The nanobody covers a helical surface of a DUF1722 domain-containing protein from Eubacteriales, where hydrophobic side chains lie among polar and charged ones. All structures and binding effects described here come from computation, and none has been tested experimentally.

Target sequence: YENYVETLFQLLNKNRNTKKNIQTILDIYNKYEKYLSLKEKEVFVDNIVKYSKDKIPLSTVLNNVKIYAARFEDEKILSQTIFNPYP

Starting nanobody: QVQLVESGGGLVQAGGSLRLSCAVSGRILSNQAIGWFRQAPGKEREFVAGIRWGDGTTYVADSAKGRFTISRDNAKNSVYLQMDSLKPEDTALYYCAAALGYSEYRIRNPEQYLYWGQGTQVTVSS

Computed backbone of the complex, before any changes:
Amino acid sequence: YENYVETLFQLLNKNRNTKKNIQTILDIYNKYEKYLSLKEKEVFVDNIVKYSKDKIPLSTVLNNVKIYAARFEDEKILSQTIFNPYP
Amino acid sequence: QVQLVESGGGLVQAGGSLRLSCAVSGRILSNQAIGWFRQAPGKEREFVAGIRWGDGTTYVADSAKGRFTISRDNAKNSVYLQMDSLKPEDTALYYCAAALGYSEYRIRNPEQYLYWGQGTQVTVSS
Repeated sequence: YENYVETLFQLLNKNRNTKKNIQTILDIYNKYEKYLSLKEKEVFVDNIVKYSKDKIPLSTVLNNVKIYAARFEDEKILSQTIFNPYP
Repeated sequence: QVQLVESGGGLVQAGGSLRLSCAVSGRILSNQAIGWFRQAPGKEREFVAGIRWGDGTTYVADSAKGRFTISRDNAKNSVYLQMDSLKPEDTALYYCAAALGYSEYRIRNPEQYLYWGQGTQVTVSS
């Protein structure tokens, strides 16, 4: 049954993509971390942990770090594909 | 990509010692914490010890205080768990893991850890 095999393959790819996305988001976060308040850091940590557990969508964590990039006018970061997923 | 690889597990008699190593590959952030957890058959995963990478602050579970010491080697990107005065109750699969950890609450909580190793078995015979 091809649908079963396809479903399993999609689950494996989702897990790999989640870990990859976490690493990219952490690299972006790290650029701004020392300029953030303790409360801002706590919100980010709560969000990335929830995302790692499929509790919130990727967009929530992306918007979190996108706000930091926008505040510091970091056009190089804002132009990255992870924020602009158009083919 | 952060990867964690445990080593140093094995079979040891009660009262003996083991030193576990956790090799961390990939980029380590100064605000990261590395923790050791263990899981015995039929039991929940429990915190053993943790260390904040940036300042080296350590935390040790009550069940391990005075017997286990956690340390780090920044040059080798490694964390060590020195386990002395081992008891049969210490028999478990030991994992190292990484989190963003500023507070003791987060360091002690396995739910806060983003990356996990595959584990190394420690067996303490009577």

Numbering is sequential along each chain, and residues belong to the binder unless marked as the target's. Each candidate is built from the baseline, the best design up to that point.

## Candidate 1

Q112L replaces a CDR3 glutamine that grazes target Val45 and Val49. The mutation is predicted to hurt binding severely and is discarded. No reliable binding pose emerges, which such slight original contacts do not explain.

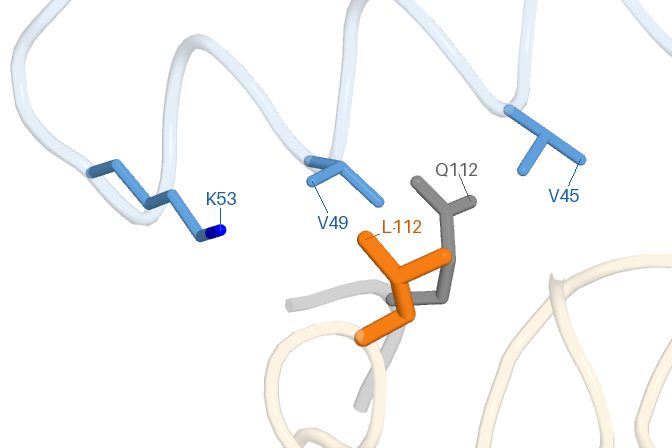
Q112L beside target Val45, Val49 and Lys53, with the old side chain gray, the new one orange and the target blue. The close-ups each come from a single predicted structure, whose polar contacts are dashed; the discussion ignores those that don't recur across predictions.

## Candidate 2

L29Q changes a CDR1 leucine resting against target Leu26 and Asn30. With it in place, the binder is predicted to outperform the baseline, and the mutation is kept. Gln29 only brushes target Asn30, but nearby Asn31 gains a hydrogen bond to that residue, which may outweigh the lost packing.

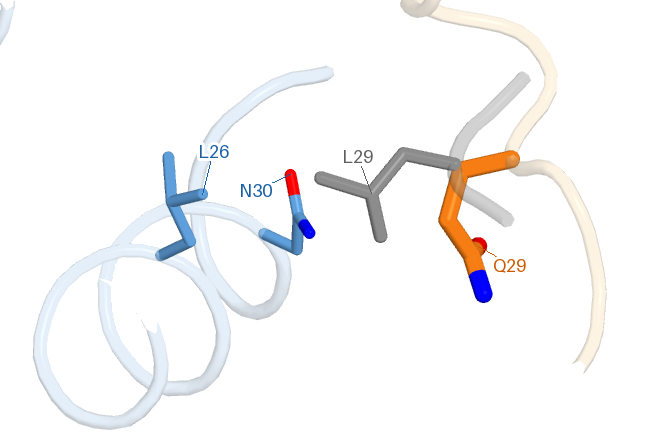
L29Q with target Leu26 and Asn30.

## Candidate 3

Q112E puts a negative charge where glutamine skims target Val45 and Val49. If we introduce it, we see far looser predicted binding, so the baseline stands. The binder cannot be placed reliably, possibly because a charge beside hydrophobic residues is costly in this background.

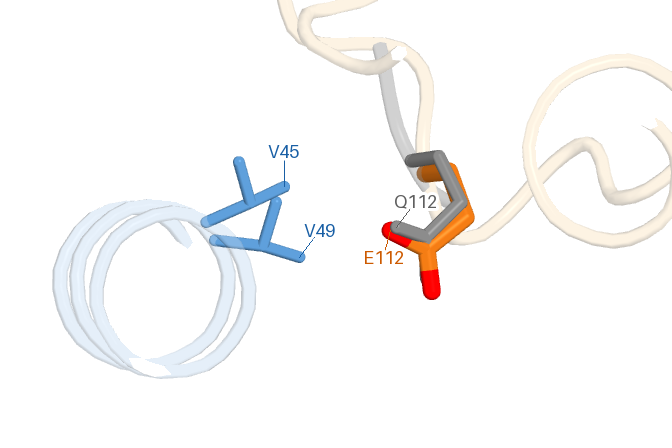
Q112E with target Val45 and Val49.

## Candidate 4

S103R lengthens a CDR3 residue that has no persistent target contact. The variant behaves as a badly compromised binder in the model and is dropped. Arg103 forms a salt bridge with target Glu42, but Tyr102 loses its hydrogen bond and packing with target Tyr29, and Asn31 switches its hydrogen bond from target Asn30 to Glu33. The new charge pair apparently disturbs more valuable contacts.

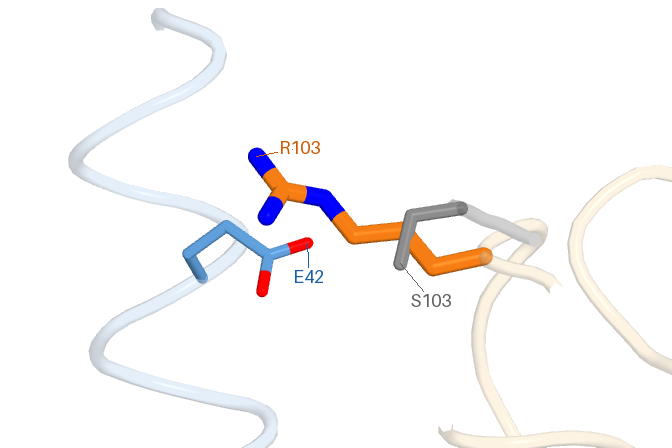
S103R with target Glu42.

## Candidate 5

Y102W, E111Y and Q112L alter Tyr102, hydrogen-bonded to target Tyr29 and Glu33; Glu111, salt-bridged to target Lys53; and Gln112, beside the target valines. Together they greatly hurt predicted binding and are rejected. No dependable pose is found. Losing the hydroxyl at 102 or the charge at 111 may matter, but Q112L has already fared poorly alone.

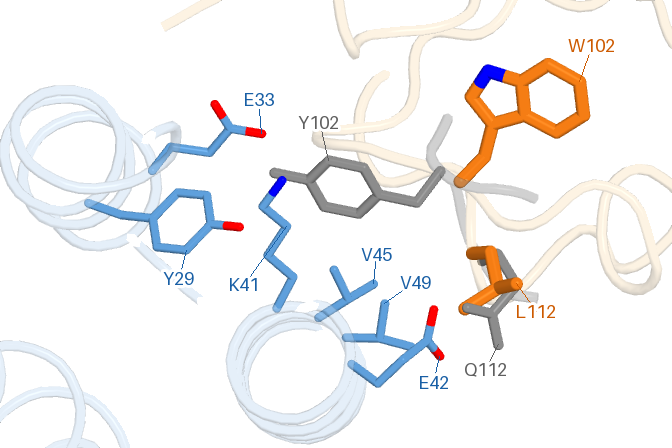
Y102W and Q112L, overlaid on the baseline pose, near target Tyr29, Glu33, Val45 and Val49.

## Candidate 6

Q32Y, Q112E and Y115L change Gln32 in CDR1, which lacks a stable contact; Gln112, beside the target valines; and Tyr115 in CDR3, which hydrogen-bonds to target Gln23 and lies against target Leu26. With these in place, the binder is predicted to outperform the baseline, and all three carry forward.

Tyr32 hydrogen-bonds to target Asn30, Leu115 rests on target Gln23, and Glu112 remains peripheral. Val2 gains a backbone hydrogen bond with target Gln23, while Gln29 and Asn31 settle against target Asn30 and Glu33, respectively. Tyrosine's longer reach may secure CDR1, although this candidate cannot separate the three contributions.

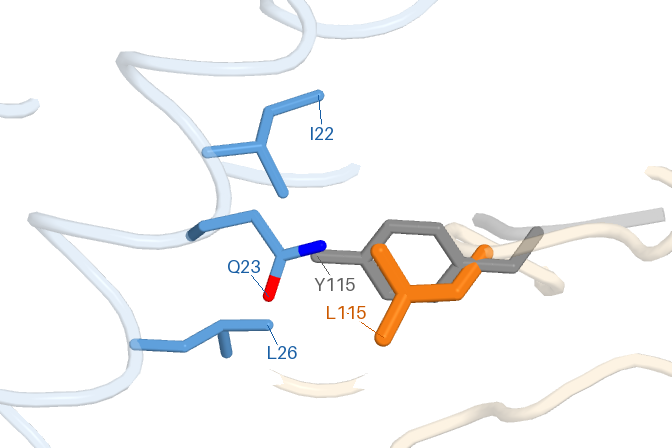
Y115L with target Ile22, Gln23 and Leu26.

## Candidate 7

E112Q removes the charge that now skims target Val45 and Val49. If we introduce it, predicted binding holds about steady, and the baseline retains Glu112. Glutamine makes the same faint contacts, suggesting that the previous gain came from the other two mutations, singly or together.

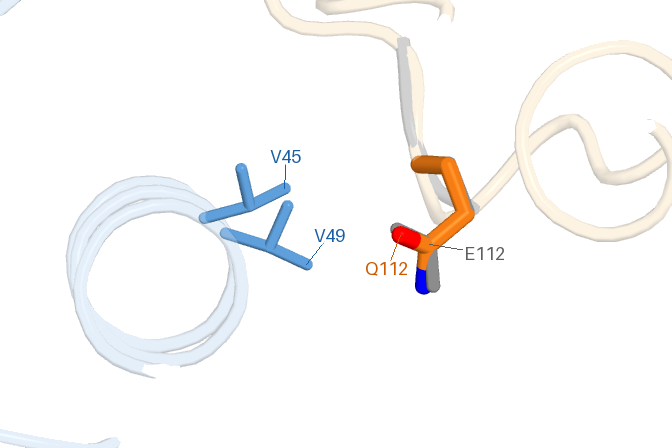
E112Q with target Val45 and Val49.

## Candidate 8

N31I, Y102I and L115Y replace Asn31, hydrogen-bonded to target Asn30; Tyr102, bonded to target Tyr29 and Glu33; and Leu115, against target Gln23. The variant is modeled as a severely compromised binder and is set aside. It has no trustworthy pose, plausibly because isoleucine side chains cannot supply those hydrogen bonds.

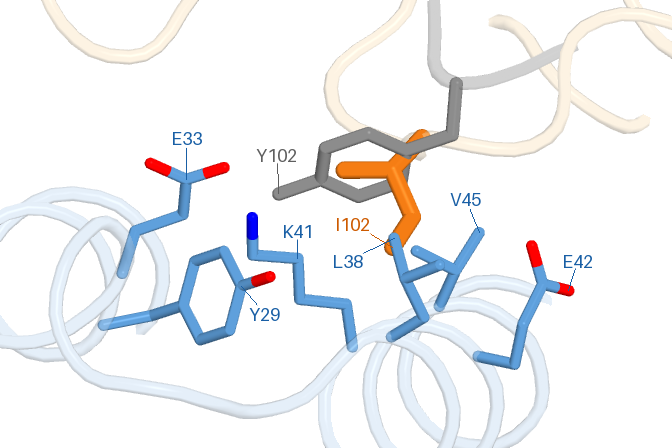
Y102I, overlaid on the baseline pose, near target Tyr29, Glu33, Lys41 and Val45.

## Candidate 9

E112D shortens the acidic side chain bordering target Val45 and Val49. It neither helps nor hurts predicted binding appreciably, leaving the baseline unchanged. Aspartate grazes only target Val49, so the other contact probably contributes little.

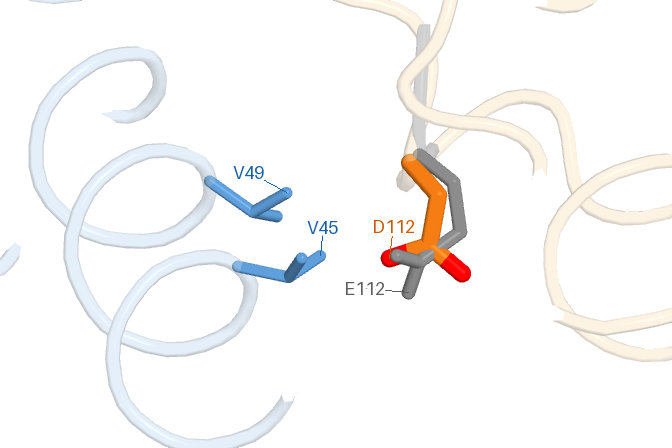
E112D with target Val45 and Val49.

## Candidate 10

Y32H, E112F and L114N affect Tyr32, bonded to target Asn30; the peripheral Glu112; and Leu114, nestled against target Leu26, Ile48 and Val49. With these in place, the binder is predicted to fall far below the baseline, which stands. No pose is convincing. A polar asparagine should suit that hydrophobic patch poorly, though the other mutations may contribute.

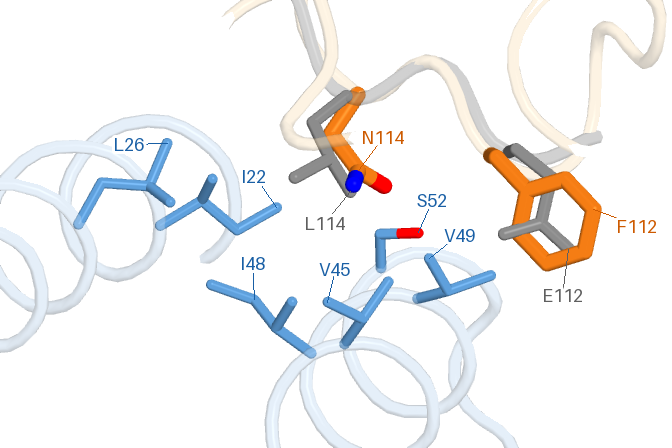
L114N and E112F, overlaid on the baseline pose, near target Leu26, Val45, Ile48 and Val49.

## Candidate 11

R106I, L114F and L115Q replace Arg106, salt-bridged to target Glu42 and Asp46, and the leucines on the target's hydrophobic patch and Gln23. Introducing them gives far looser predicted binding, and none is kept. The binding mode is unresolved, with lost salt bridges and crowding by phenylalanine both possible causes.

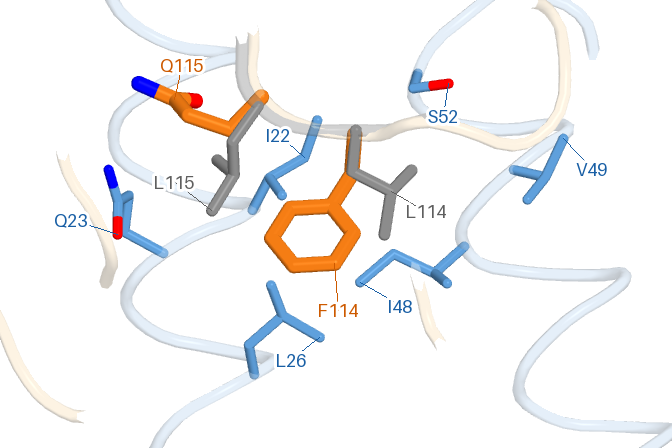
L114F and L115Q, overlaid on the baseline pose, near target Gln23, Leu26, Ile48 and Val49.

## Candidate 12

Y32F, L100Y and L114V change Tyr32, bonded to target Asn30; Leu100, against target Leu26, Phe44 and Val45; and Leu114, on the same patch. The variant is predicted to be a heavily compromised binder and is discarded. No clear pose results. Enlarging one leucine while shortening the other may spoil their fit, alongside the loss of the Tyr32 hydroxyl.

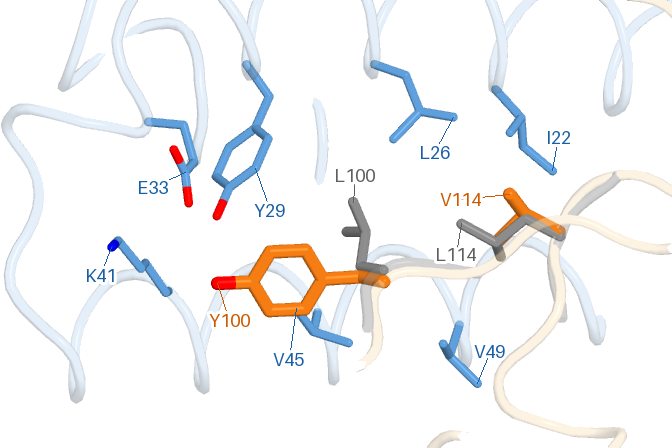
L100Y and L114V, overlaid on the baseline pose, near target Leu26, Tyr29, Val45 and Val49.

## Candidate 13

Y32F, E111G and L115E alter the partners of target Asn30, Lys53 and Gln23, respectively. The combination hurts predicted binding and is not retained. Phe32 merely brushes target Leu26, Gly111 offers target Lys53 a backbone hydrogen bond in place of a salt bridge, and Glu115 pairs with target Lys19. That new salt bridge seems insufficient to offset the losses.

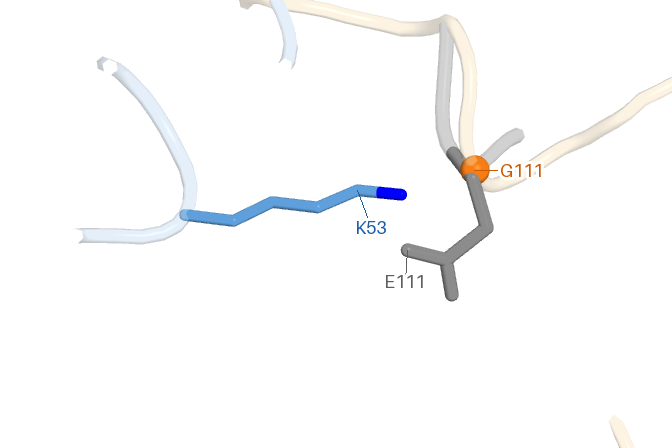
E111G with target Lys53.

## Candidate 14

Y32Q reverts the tyrosine that hydrogen-bonds to target Asn30. With glutamine restored, the binder is predicted to underperform the baseline by a wide margin, so Tyr32 stays. No reliable pose remains. This isolates Tyr32 as important and suggests that its support lets the binder tolerate Glu112, which fared poorly without it in candidate 3.

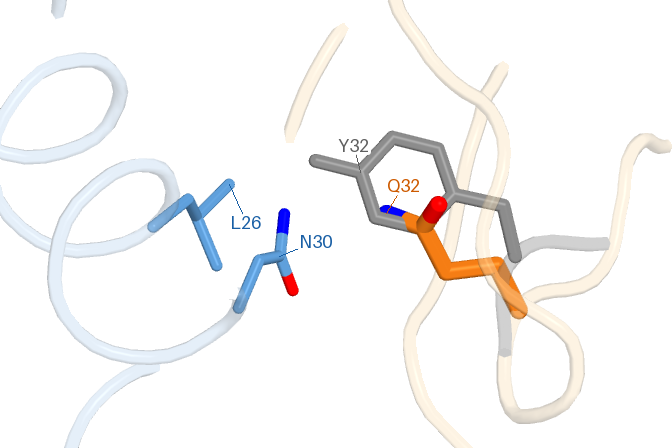
Y32Q with target Leu26 and Asn30.

## Candidate 15

L100F enlarges the CDR3 leucine seated on target Leu26, Phe44 and Val45. If we introduce it, we see much looser modeled binding, and leucine is retained. The binder has no well-defined placement. Since both residues are hydrophobic, the rigid ring probably has an unsuitable size or shape.

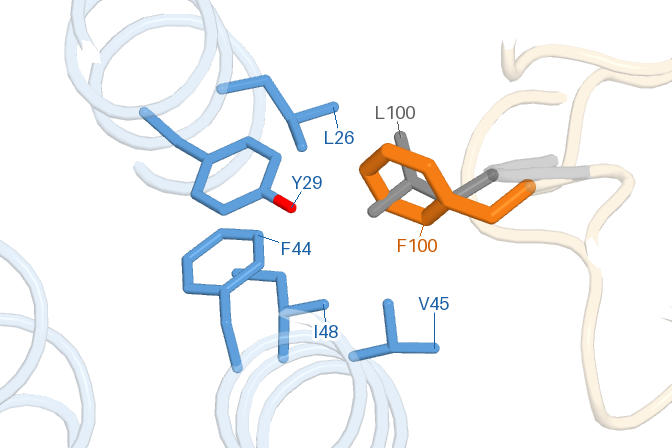
L100F with target Leu26, Phe44 and Val45.

## Candidate 16

Q29L, Y32F and E112D change two partners of target Asn30 and the glutamate beside the target valines. The variant is computed to be a compromised binder and is dropped. Leu29 still lies against target Asn30 and Asp112 grazes target Val49, but Phe32 only skims target Leu26. Because E112D alone is neutral, the missing hydroxyl is a likely cause, perhaps together with the reversal at 29.

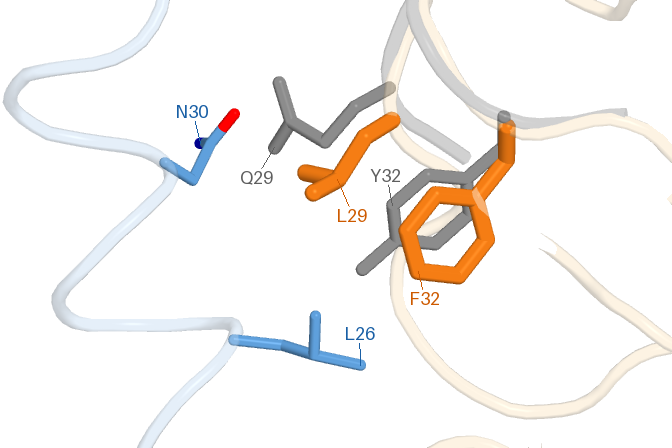
Q29L and Y32F with target Leu26 and Asn30.

## Candidate 17

N31E, L100A and Y102H replace Asn31, touching target Asn30 and Glu33; Leu100, on the hydrophobic patch; and Tyr102, bonded to target Tyr29 and Glu33. They sharply hurt predicted binding and are rejected. No credible pose emerges. Glu31 may repel target Glu33, alanine may leave a cavity, and histidine may fall short of tyrosine's partners.

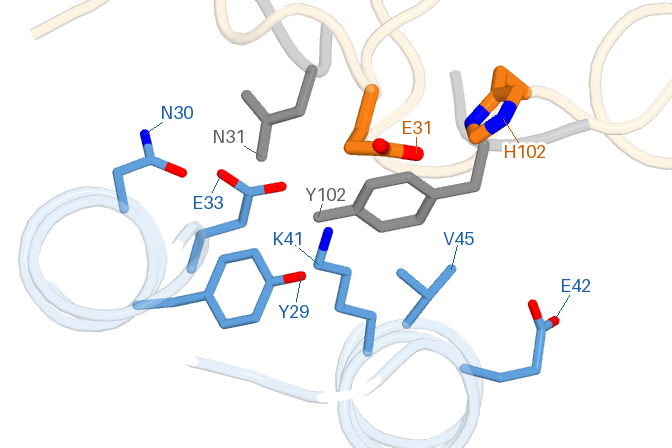
Y102H and N31E with target Tyr29, Asn30 and Glu33.

## The resulting design

Candidate 6, carrying L29Q, Q32Y, Q112E and Y115L, is the best overall. It is predicted to bind far better than the starting nanobody, with moderate confidence in its interface.

Final sequence: QVQLVESGGGLVQAGGSLRLSCAVSGRIQSNYAIGWFRQAPGKEREFVAGIRWGDGTTYVADSAKGRFTISRDNAKNSVYLQMDSLKPEDTALYYCAAALGYSEYRIRNPEEYLLWGQGTQVTVSS

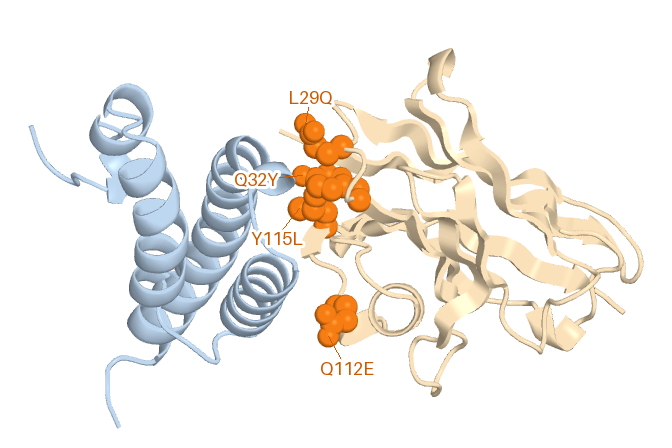
The final complex, with the target pale blue, the binder pale orange and side chains that differ from the start as orange spheres.

The predictions favor leucines at 100 and 114 to cover the hydrophobic patch of target Leu26, Phe44, Val45, Ile48 and Val49. Around it they favor hydrogen bonds from Tyr32 and Asn31 to target Asn30, with Gln29 alongside, and from Tyr102 to target Tyr29 and Glu33. Complementary charges complete the interface: Arg106 faces target Glu42 and Asp46, and Glu111 faces target Lys53. Single mutations support the choices at 29, 32 and 100, whereas the others rest on contacts and combined mutations.

With Tyr32 and Leu115 present, position 112 accepts glutamate, glutamine or aspartate. The predictions argue against aromatic bulk at 100, removal of the hydroxyls at 32 and 102, and new salt bridges gained at the expense of established contacts.